# Mutating an antibody Fv against a DUF29 protein

How does an antibody grip a surface that is part polar helix and part greasy loop? This site, on a DUF29 domain-containing protein from Oscillatoriophycideae, sets acidic, basic and amide side chains beside a loop bearing proline and isoleucines. A binder must cover the nonpolar patch without stranding the polar groups away from water. All structures and changes in binding here come from computation, with nothing measured.

Target sequence: MGRSEKTAVKSLSLQITIHLLLYQFWTTERERNSNHWAAEMITFRVQLEDKLTTDLSKFLELELDNIYENARLIAEKKTGLKNLPIICPYSLTQILEKQWFPDTDNQ

Starting Fv: VH: EVQLVESGGGLVQPGGSLRLSCAASGFTYKSRLTHWVRQAPGKGLEWVASIQLTYGYTYYADSVKGRFTISADTSKNTAYLQMNSLRAEDTAVYYCARAERSGGLAYWGQGTLVTVSS VL: DIQMTQSPSSLSASVGDRVTITCRASQSIEKQLAWYQQKPGKAPKLLIYSADILQSGVPSRFSGSRSGTDFTLTISSLQPEDFATYYCQQSYFFPLTFGQGTKVEIK

Structure prediction before any mutation:
């Protein structure tokens, strides 16, 4: 069992990953919004940490490519950006780390 | 067994249309991009279009934008490339391809030839 | 758009030779670089993905490496079945782009 738990951790991981993409790549909005996006990511990461088990972490590793594909598509729709990485640029460790934020110099 | 099979190529006059198909088997089709890549005779590889199968988002090379439409029918595990307003420079072998995990295109069909000539 | 500049365009080599093909990206693509082999009348075959990871079933004489935006395919001891055209390809951003190819011919 655990379908409800799997859905919850996927949804939180999806939200974190969307915000990582906004933070890293939506440069025209970053100066205004980066603190808000960072705060939202920390909130989602705290909630995810509270739900995560060893089995759910393994589940997220297996699902990471699918979660990222959805996050990329949602971020493209939100931002109008066409140049988001096709392949997930984040490890699960990076997604989960509350104080980690991507380097913004690679624009 | 993972397979991609293209069909629908042929000879067509400039300004004409063709519809290519890429039938897939052995994949979890919903979670992956399907790509069309073409190769003109004696030339290199050129990406043409991609579709994200779950949500239907599409991406096109500038050279085909507005003339080609990529689509998919997930109930048939098949992607399509509708090619309109064909030009001589569209003459090529058309491959469909998919990545396994890492962006490398591990799976390719055999290709289908499109010839645009008077 | 990311240009992939591949060199040489062609080379002649003998069975047993060490062969090196290079590919340069016009901007950072991280490690999102693949190498393909193509024989006449056949679809391309993936050799290397993620710059340096050997695809399953590919002989160990093939290897890939990266230094910044410069990528190298090496065949340590050329075999008769290795006479083919080789392409690099980036999958970091749309549009997907390929190098122009390197034809490896028998001397």
């Amino acid at each position: 069992m655990g379908r409800s738990e799997k859905t919850a951790v996927k949804s939180l991981s999806l939200q974190i990953t969307i915000h990582l993409l906004l933070y890293q790549f939506w440069t025209t909005e970053r100066e205004r919004n980066s603190n808000h996006w960072a705060a939202e990511m920390i909130t989602f990461r705290v909630q995810l940490e509270d739900k995560l088990t060893t089995d759910l972490s393994k589940f997220l590793e297996l699902e990471l490519d699918n979660i990222y594909e959805n996050a990329r598509l949602i971020a493209e729709k939100k931002t109008g950006l066409k140049n988001l990485p096709i392949i997930c640029p984040y490890s699960l460790t990076q997604i989960l780390e509350k104080q980690w934020f991507p380097d913004t110099d690679n624009q | 067994e993972v397979q991609l099979v293209e069909s629908g190529g042929g000879l067509v006059q400039p300004g004409g249309s063709l519809r290519l198909s890429c039938a897939a088997s052995g994949f979890t089709y919903k979670s992956r991009l399907t790509h069309w890549v073409r190769q003109a005779p004696g030339k290199g590889l050129e990406w043409v279009a991609s579709i994200q199968l779950t949500y239907g988002y599409t991406y096109y090379a500038d050279s085909v934008k507005g003339r080609f439409t990529i689509s998919a029918d997930t109930s048939k595990n098949t992607a399509y490339l509708q090619m309109n307003s064909l030009r001589a420079e569209d003459t090529a072998v058309y491959y469909c391809a998919r990545a396994e995990r890492s962006g490398g295109l591990a799976y390719w069909g055999q290709g289908t030839l499109v010839t645009v000539s008077s | 758009d990311i240009q992939m500049t591949q060199s040489p365009s062609s080379l002649s080599a003998s069975v047993g030779d060490r062969v090196t093909i290079t590919c340069r990206a016009s901007q950072s693509i991280e490690k999102q670089l693949a190498w393909y082999q193509q024989k006449p009348g056949k679809a391309p075959k993936l050799l290397i993905y993620s710059a340096d990871i050997l695809q399953s079933g590919v002989p160990s004489r093939f290897s890939g490496s990266r230094s910044g935006t410069d990528f190298t395919l090496t065949i340590s001891s050329l075999q008769p079945e290795d006479f083919a055209t080789y392409y690099c390809q980036q999958s970091y951003f749309f549009p997907l782009t390929f190098g122009q190819g390197t034809k490896v011919e028998i001397k």

Binder residues carry H: or L: for the heavy or light chain, target residues have no prefix, and numbering is sequential along each chain. In the starting model, CDR-H2 faces helical residues E69, N70, R72 and L73, while the light chain meets the loop from N83 to I87. Each mutant is built on and compared with the template, the best design so far.

## H:Y55F

Here H:Y55F is examined, removing the hydroxyl from a CDR-H2 tyrosine that rests against N70 and L73. Predicted binding is essentially unaffected. Phenylalanine keeps both contacts, suggesting that the ring does the work. The template stays.

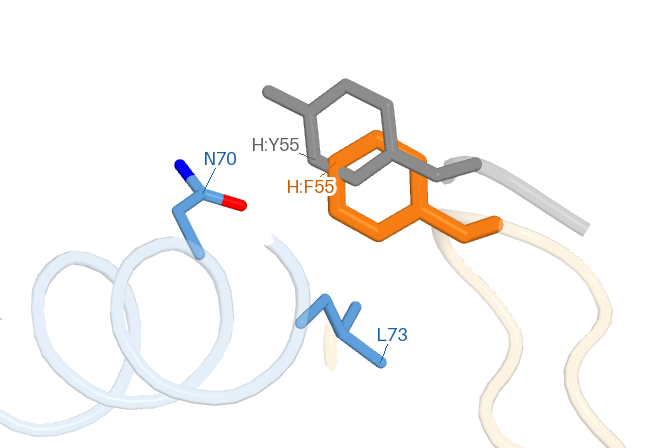
H:Y55F beside N70 and L73, with the old side chain gray, the new one orange and target residues blue. Throughout, dashed lines are the polar contacts of just the one model drawn; the description keeps to bonds found in a majority of the models.

## L:Q32D

L:Q32D shortens a CDR-L1 side chain that lies against I87 and gives it a negative charge. Checked in silico, it looks like a binder upgrade and becomes the template.

The aspartate still touches I87, which hardly explains the gain. The new interactions are elsewhere: H:T54 hydrogen-bonds to N66, and H:R101 forms a salt bridge with E61. The benefit may be indirect, through a small shift in how the Fv sits.

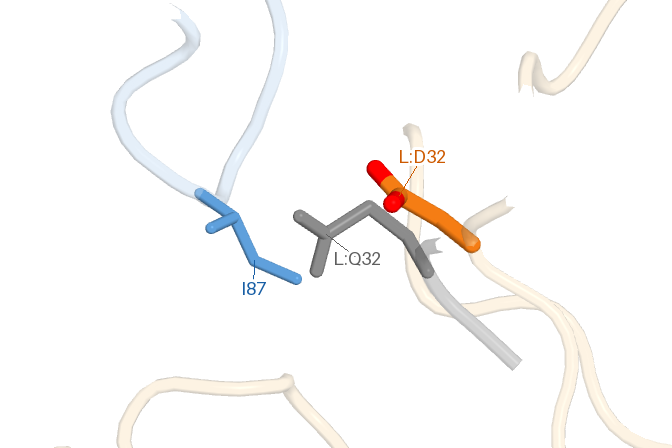
L:Q32D with target residue I87.

## L:F93V

L:F93 in CDR-L3 spreads across N83, L84 and P85. With L:F93V, computed binding comes out about equal to the template's, so the mutation is set aside.

Valine reaches only N83, and a hydrogen bond from H:S31 to N66 disappears. The ring's wider coverage of the loop appears dispensable when a small nonpolar group replaces it.

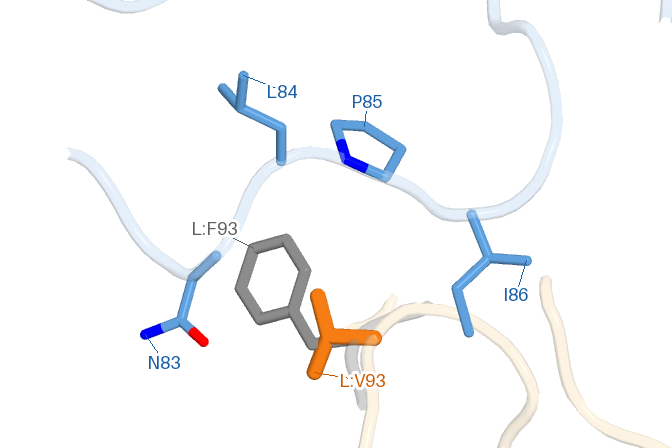
L:F93V with N83, L84, P85 and I86.

## H:S102V, H:G103R, L:D32S and L:F93W

H:S102 and H:G103 in CDR-H3 graze I87, L:D32 leans on it, and L:F93 covers N83 through P85. With H:S102V, H:G103R, L:D32S and L:F93W in place, predicted binding is far weaker than for the template, which is kept.

The mutant has no reliable docked arrangement. Three larger side chains may crowd the target loop, but no single mutation can be blamed.

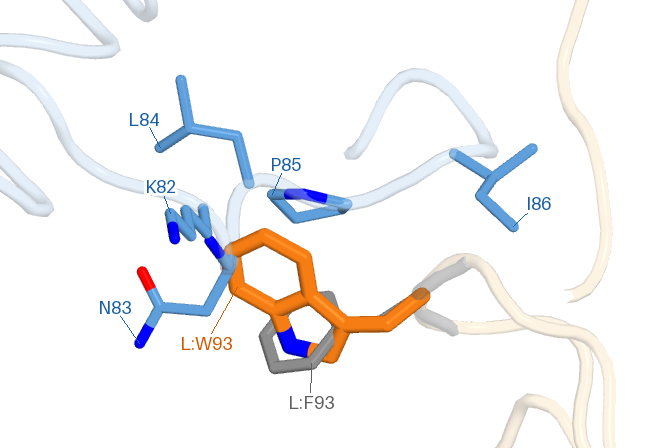
L:F93W laid onto the template's pose, with K82, N83, L84, P85 and I86.

## L:L96I

Here L:L96I is examined, moving the branch point of a CDR-L3 leucine that only brushes I86. Modelled binding is about unchanged, and the template stands.

Isoleucine sits more fully against I86, but the H:S31 bond to N66 and the H:R101 bridge to E61 are lost. Better nonpolar contact may be offset by these polar losses.

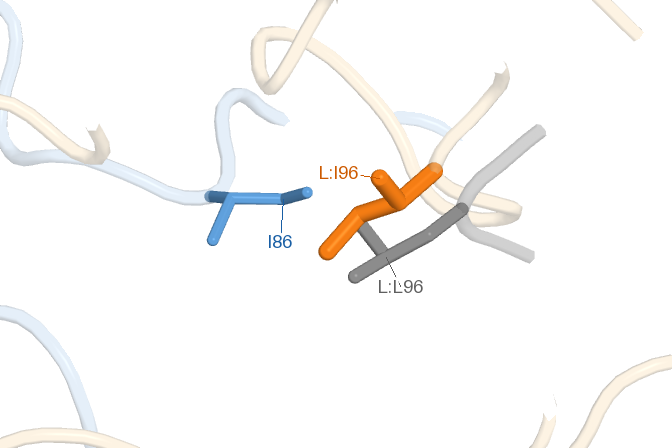
L:L96I with target residue I86.

## H:L33F

H:L33F puts a ring in place of a CDR-H1 leucine that scarcely reaches I86. In silico it looks like a wash and is not carried forward.

Phenylalanine settles against I86. Its neighbour H:R32 gains a salt bridge with E69 and a hydrogen bond to the I86 backbone, but also comes near the like charge of R72. Meanwhile H:S31 and H:T54 lose their bonds to N66, and H:R101 loses E61. The gains and losses plausibly cancel.

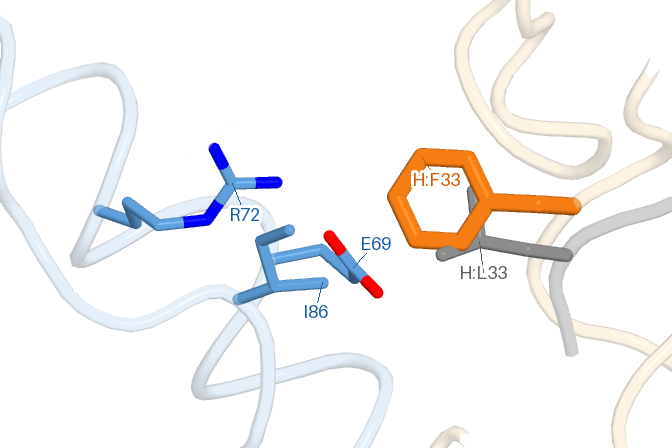
H:L33F with E69, R72 and I86.

## H:R32I, H:S102G, H:G103L and L:S91T

H:R32 forms a salt bridge with D65, H:S102 and H:G103 skim I87, and L:S91 lightly touches I86 and I87. With H:R32I, H:S102G, H:G103L and L:S91T, predicted binding comes out far weaker, so the template remains.

No dependable complex emerges. Isoleucine cannot pair with D65, which is one possible cause, though the other mutations could contribute as much.

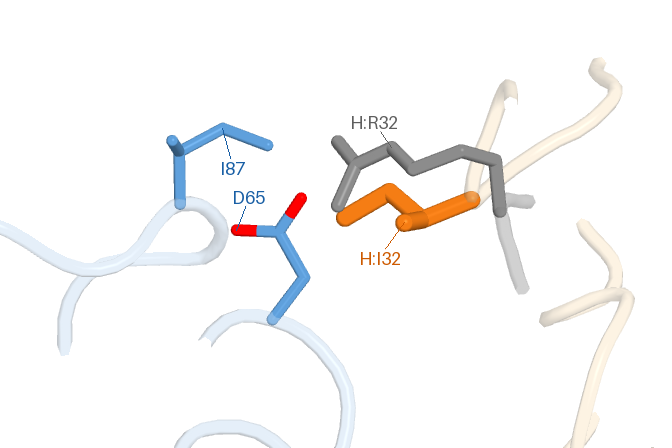
H:R32I with D65 and I87.

## H:Y59F

H:Y59 in CDR-H2 hydrogen-bonds to E69 and R72 and also lies against R72. With H:Y59F in place, binding is predicted to be far weaker than for the template, and the mutation is dropped.

Removing one oxygen leaves the Fv without a well-defined position on the target. A tyrosine hydroxyl can both donate and accept hydrogen bonds, which suits a neighbouring carboxylate and guanidinium. Unlike the hydroxyl of H:Y55, this one appears to anchor the interface.

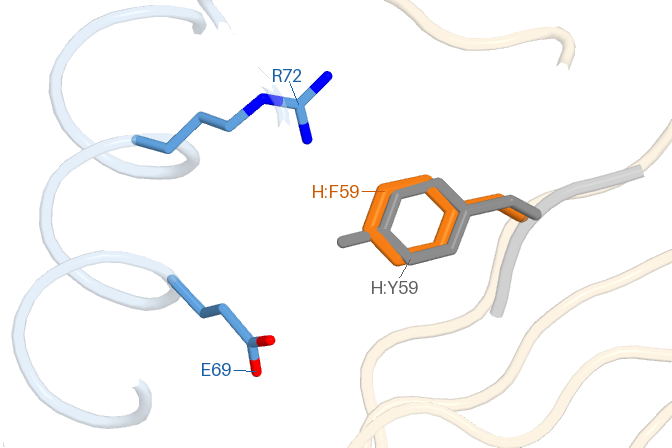
H:Y59F with E69 and R72.

## L:F93Q

Here L:F93Q is examined, replacing the ring over N83, L84 and P85 with an amide. Predicted binding is greatly diminished, and the template is retained.

The model offers no trustworthy placement. Since valine is tolerated, loss of the ring alone is an unlikely explanation. A flexible polar group probably fits this stretch poorly, costing water contacts without finding good partners.

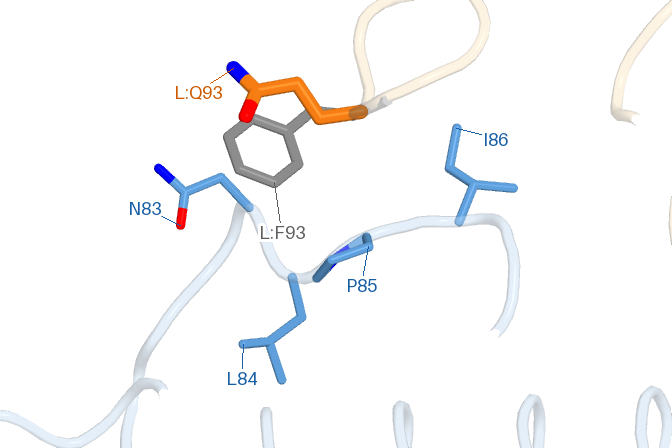
L:F93Q with N83, L84, P85 and I86.

## H:L33F, H:Y55F, L:I53T and L:F93V

This mutant combines H:L33F, H:Y55F, L:I53T and L:F93V. In the template, H:L33 grazes I86, H:Y55 contacts N66 and hydrogen-bonds to N70, L:I53 in CDR-L2 has no persistent target contact, and L:F93 spans N83 through P85. Checked in silico, the set looks like an upgrade, and all four enter the template.

H:F33 rests on I86, H:F55 lies along N66, E69 and N70, L:V93 meets N83, and L:T53 stays off the target. As with H:L33F alone, H:R32 engages E69 and the I86 backbone while approaching R72, and the bonds of H:S31, H:T54 and H:R101 to N66 and E61 vanish.

Three of these mutations look neutral singly, and L:I53T has no separate test. The contacts do not reveal the source of the gain, so credit belongs to the set.

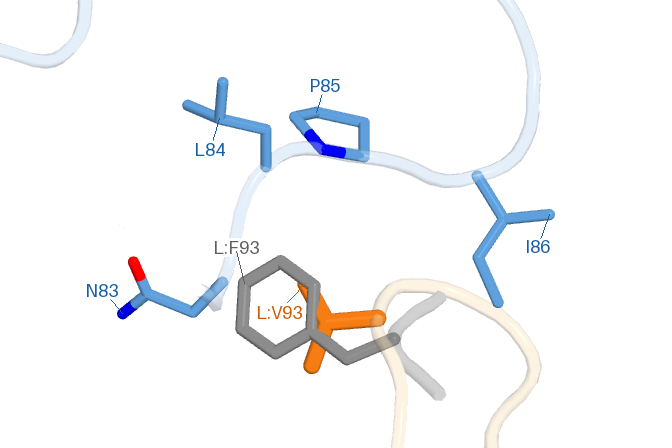
L:F93V within the combined mutant, with N83, L84, P85 and I86.

## H:F55S, H:S102G, H:G103R and L:F94D

H:F55 covers N66, E69 and N70, H:S102 and H:G103 brush I87, and L:F94 presses against I86. With H:F55S, H:S102G, H:G103R and L:F94D, computed binding comes out far weaker. None is kept.

The complex is too uncertain to yield contacts. Two interface rings go at once, and a carboxylate is a poor partner for I86. Either could hurt, as could the CDR-H3 mutations.

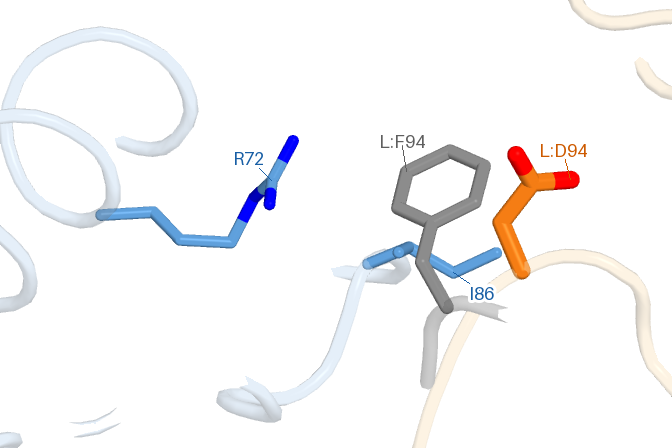
L:F94D with R72 and I86.

## H:Y59R

H:Y59 now hydrogen-bonds to R72. With H:Y59R in place, modelled binding is far weaker than for the template, which stays.

The arginine loses R72 and only grazes E76. H:Q52 leaves E69, and H:R32 loses the I86 backbone and its closeness to R72. New salt bridges from H:R32 and H:R101 to D65, and contact between L:D32 and I87, do not compensate. Like phenylalanine, arginine lacks a side-chain acceptor for R72, and its positive charge probably adds repulsion.

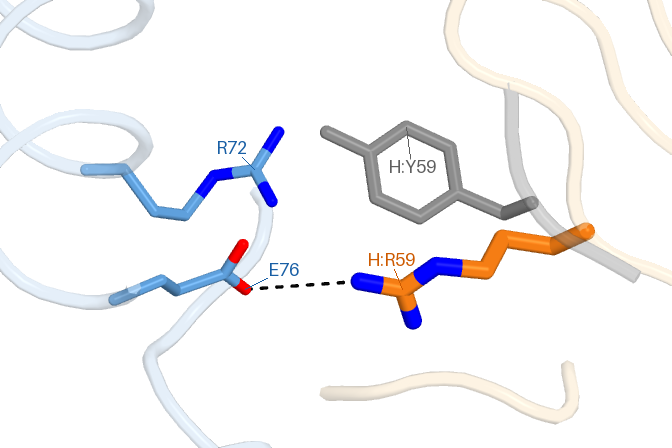
H:Y59R with R72 and E76.

## H:Y57K

Here H:Y57K is examined, at a CDR-H2 tyrosine that lies against E69 and L73 and hydrogen-bonds to N70. Predicted binding is sharply diminished, so the tyrosine stays.

Lysine retains only L73 and forms no salt bridge with E69. A flexible chain seemingly cannot replace a flat ring that covers the helix while holding a hydroxyl toward N70.

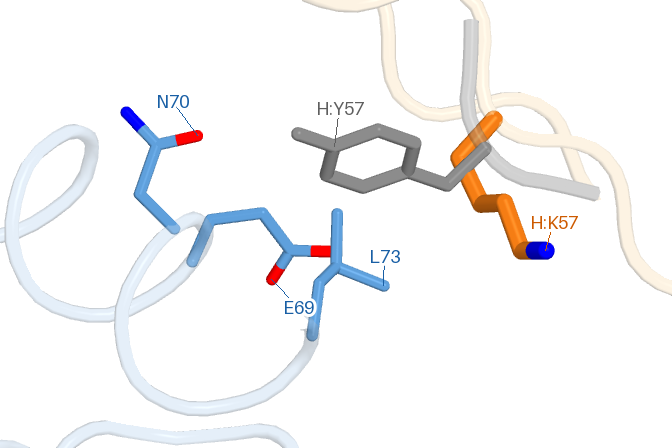
H:Y57K with E69, N70 and L73.

## L:S91Y

L:S91Y enlarges a CDR-L3 serine that has only glancing contact with I86. In silico it looks like a binder upgrade, and it joins the template.

The tyrosine lies against I87. Its ring probably covers nonpolar surface beyond serine's reach, and no other contact is gained or lost.

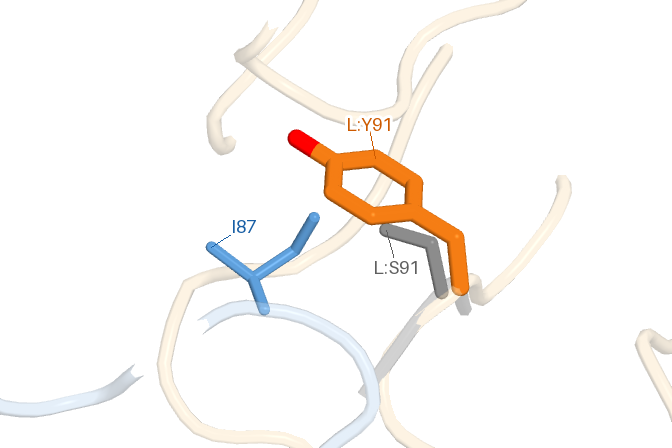
L:S91Y with target residue I87.

## H:Y59D, L:D32L, L:Y92D and L:V93H

H:Y59 bonds to R72, L:D32 skims I87, and L:V93 touches N83. L:Y92 rests on P85 and shares a backbone-to-backbone hydrogen bond with I86. With H:Y59D, L:D32L, L:Y92D and L:V93H, predicted binding comes out far weaker, leaving the template unchanged.

No credible bound arrangement results. Losing H:Y59 may be enough, given the single mutants there, but removing the ring from P85 is also suspect. Their effects cannot be separated.

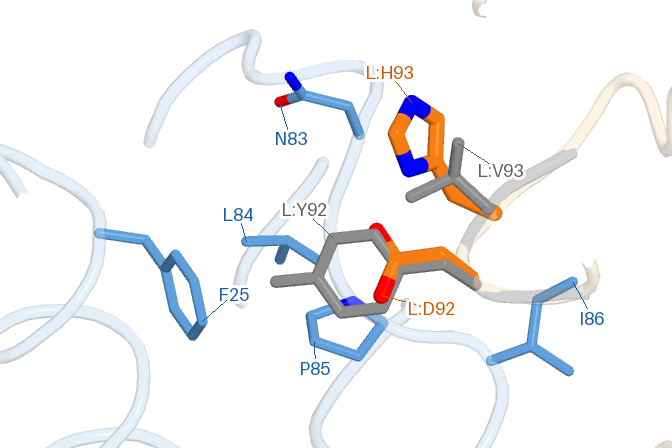
L:V93H and L:Y92D laid onto the template's pose, with F25, N83, L84, P85 and I86.

## H:S102E

H:S102 sits in CDR-H3 at the fringe of I87. With H:S102E in place, expected binding is about the same as for the template, and the mutation is not adopted.

Glutamate likewise only brushes I87. Its charge probably remains in water, costing and gaining little.

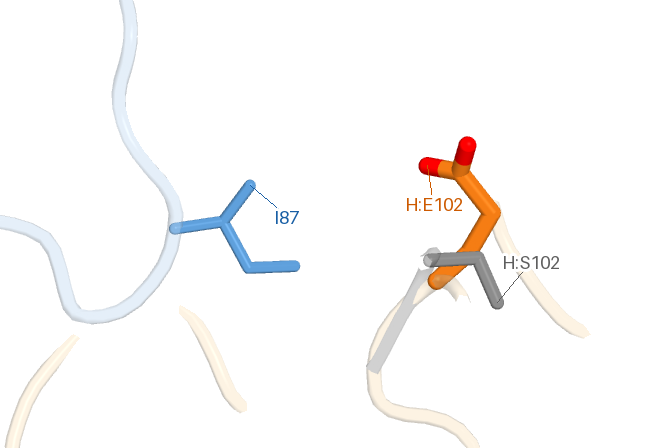
H:S102E with target residue I87.

## The resulting design

The best design carries H:L33F, H:Y55F, L:Q32D, L:I53T, L:S91Y and L:F93V. It is predicted to bind far better than the starting Fv, with a confidently modelled interface.

Final Fv: VH: EVQLVESGGGLVQPGGSLRLSCAASGFTYKSRFTHWVRQAPGKGLEWVASIQLTFGYTYYADSVKGRFTISADTSKNTAYLQMNSLRAEDTAVYYCARAERSGGLAYWGQGTLVTVSS VL: DIQMTQSPSSLSASVGDRVTITCRASQSIEKDLAWYQQKPGKAPKLLIYSADTLQSGVPSRFSGSRSGTDFTLTISSLQPEDFATYYCQQYYVFPLTFGQGTKVEIK

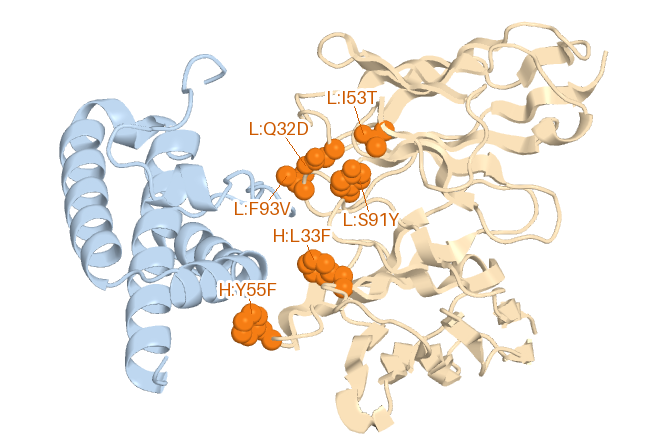
The whole final complex, with the target pale blue, the binder pale orange and side chains that differ from the start as orange spheres.

## What this target wants

On the helix, the predictions favor aromatic rings with well-placed hydroxyls: H:Y59 bonding to R72, and H:Y57 bonding to N70 while covering L73. At H:55, either tyrosine or phenylalanine serves. The final model also pairs H:R32 with E69 and the I86 backbone, pairs H:R101 with D65, and rests H:Q52 on E69, though no single mutant tests these residues.

On the loop, the predictions favor nonpolar cover: L:Y91 on I87, H:F33 and L:F94 on I86, and L:Y92 on P85 with its backbone bonded to I86. Of these, only L:Y91 shows a gain by itself. L:93 accepts phenylalanine or valine, and aspartate is preferred to glutamine at L:32, perhaps indirectly.

The predictions argue against removing the H:Y59 hydroxyl, placing arginine at H:59 or lysine at H:57, and putting glutamine at L:93. Every mutant that replaces H:G103 with a bulky residue also fares badly, but always alongside other mutations, so that warning is tentative.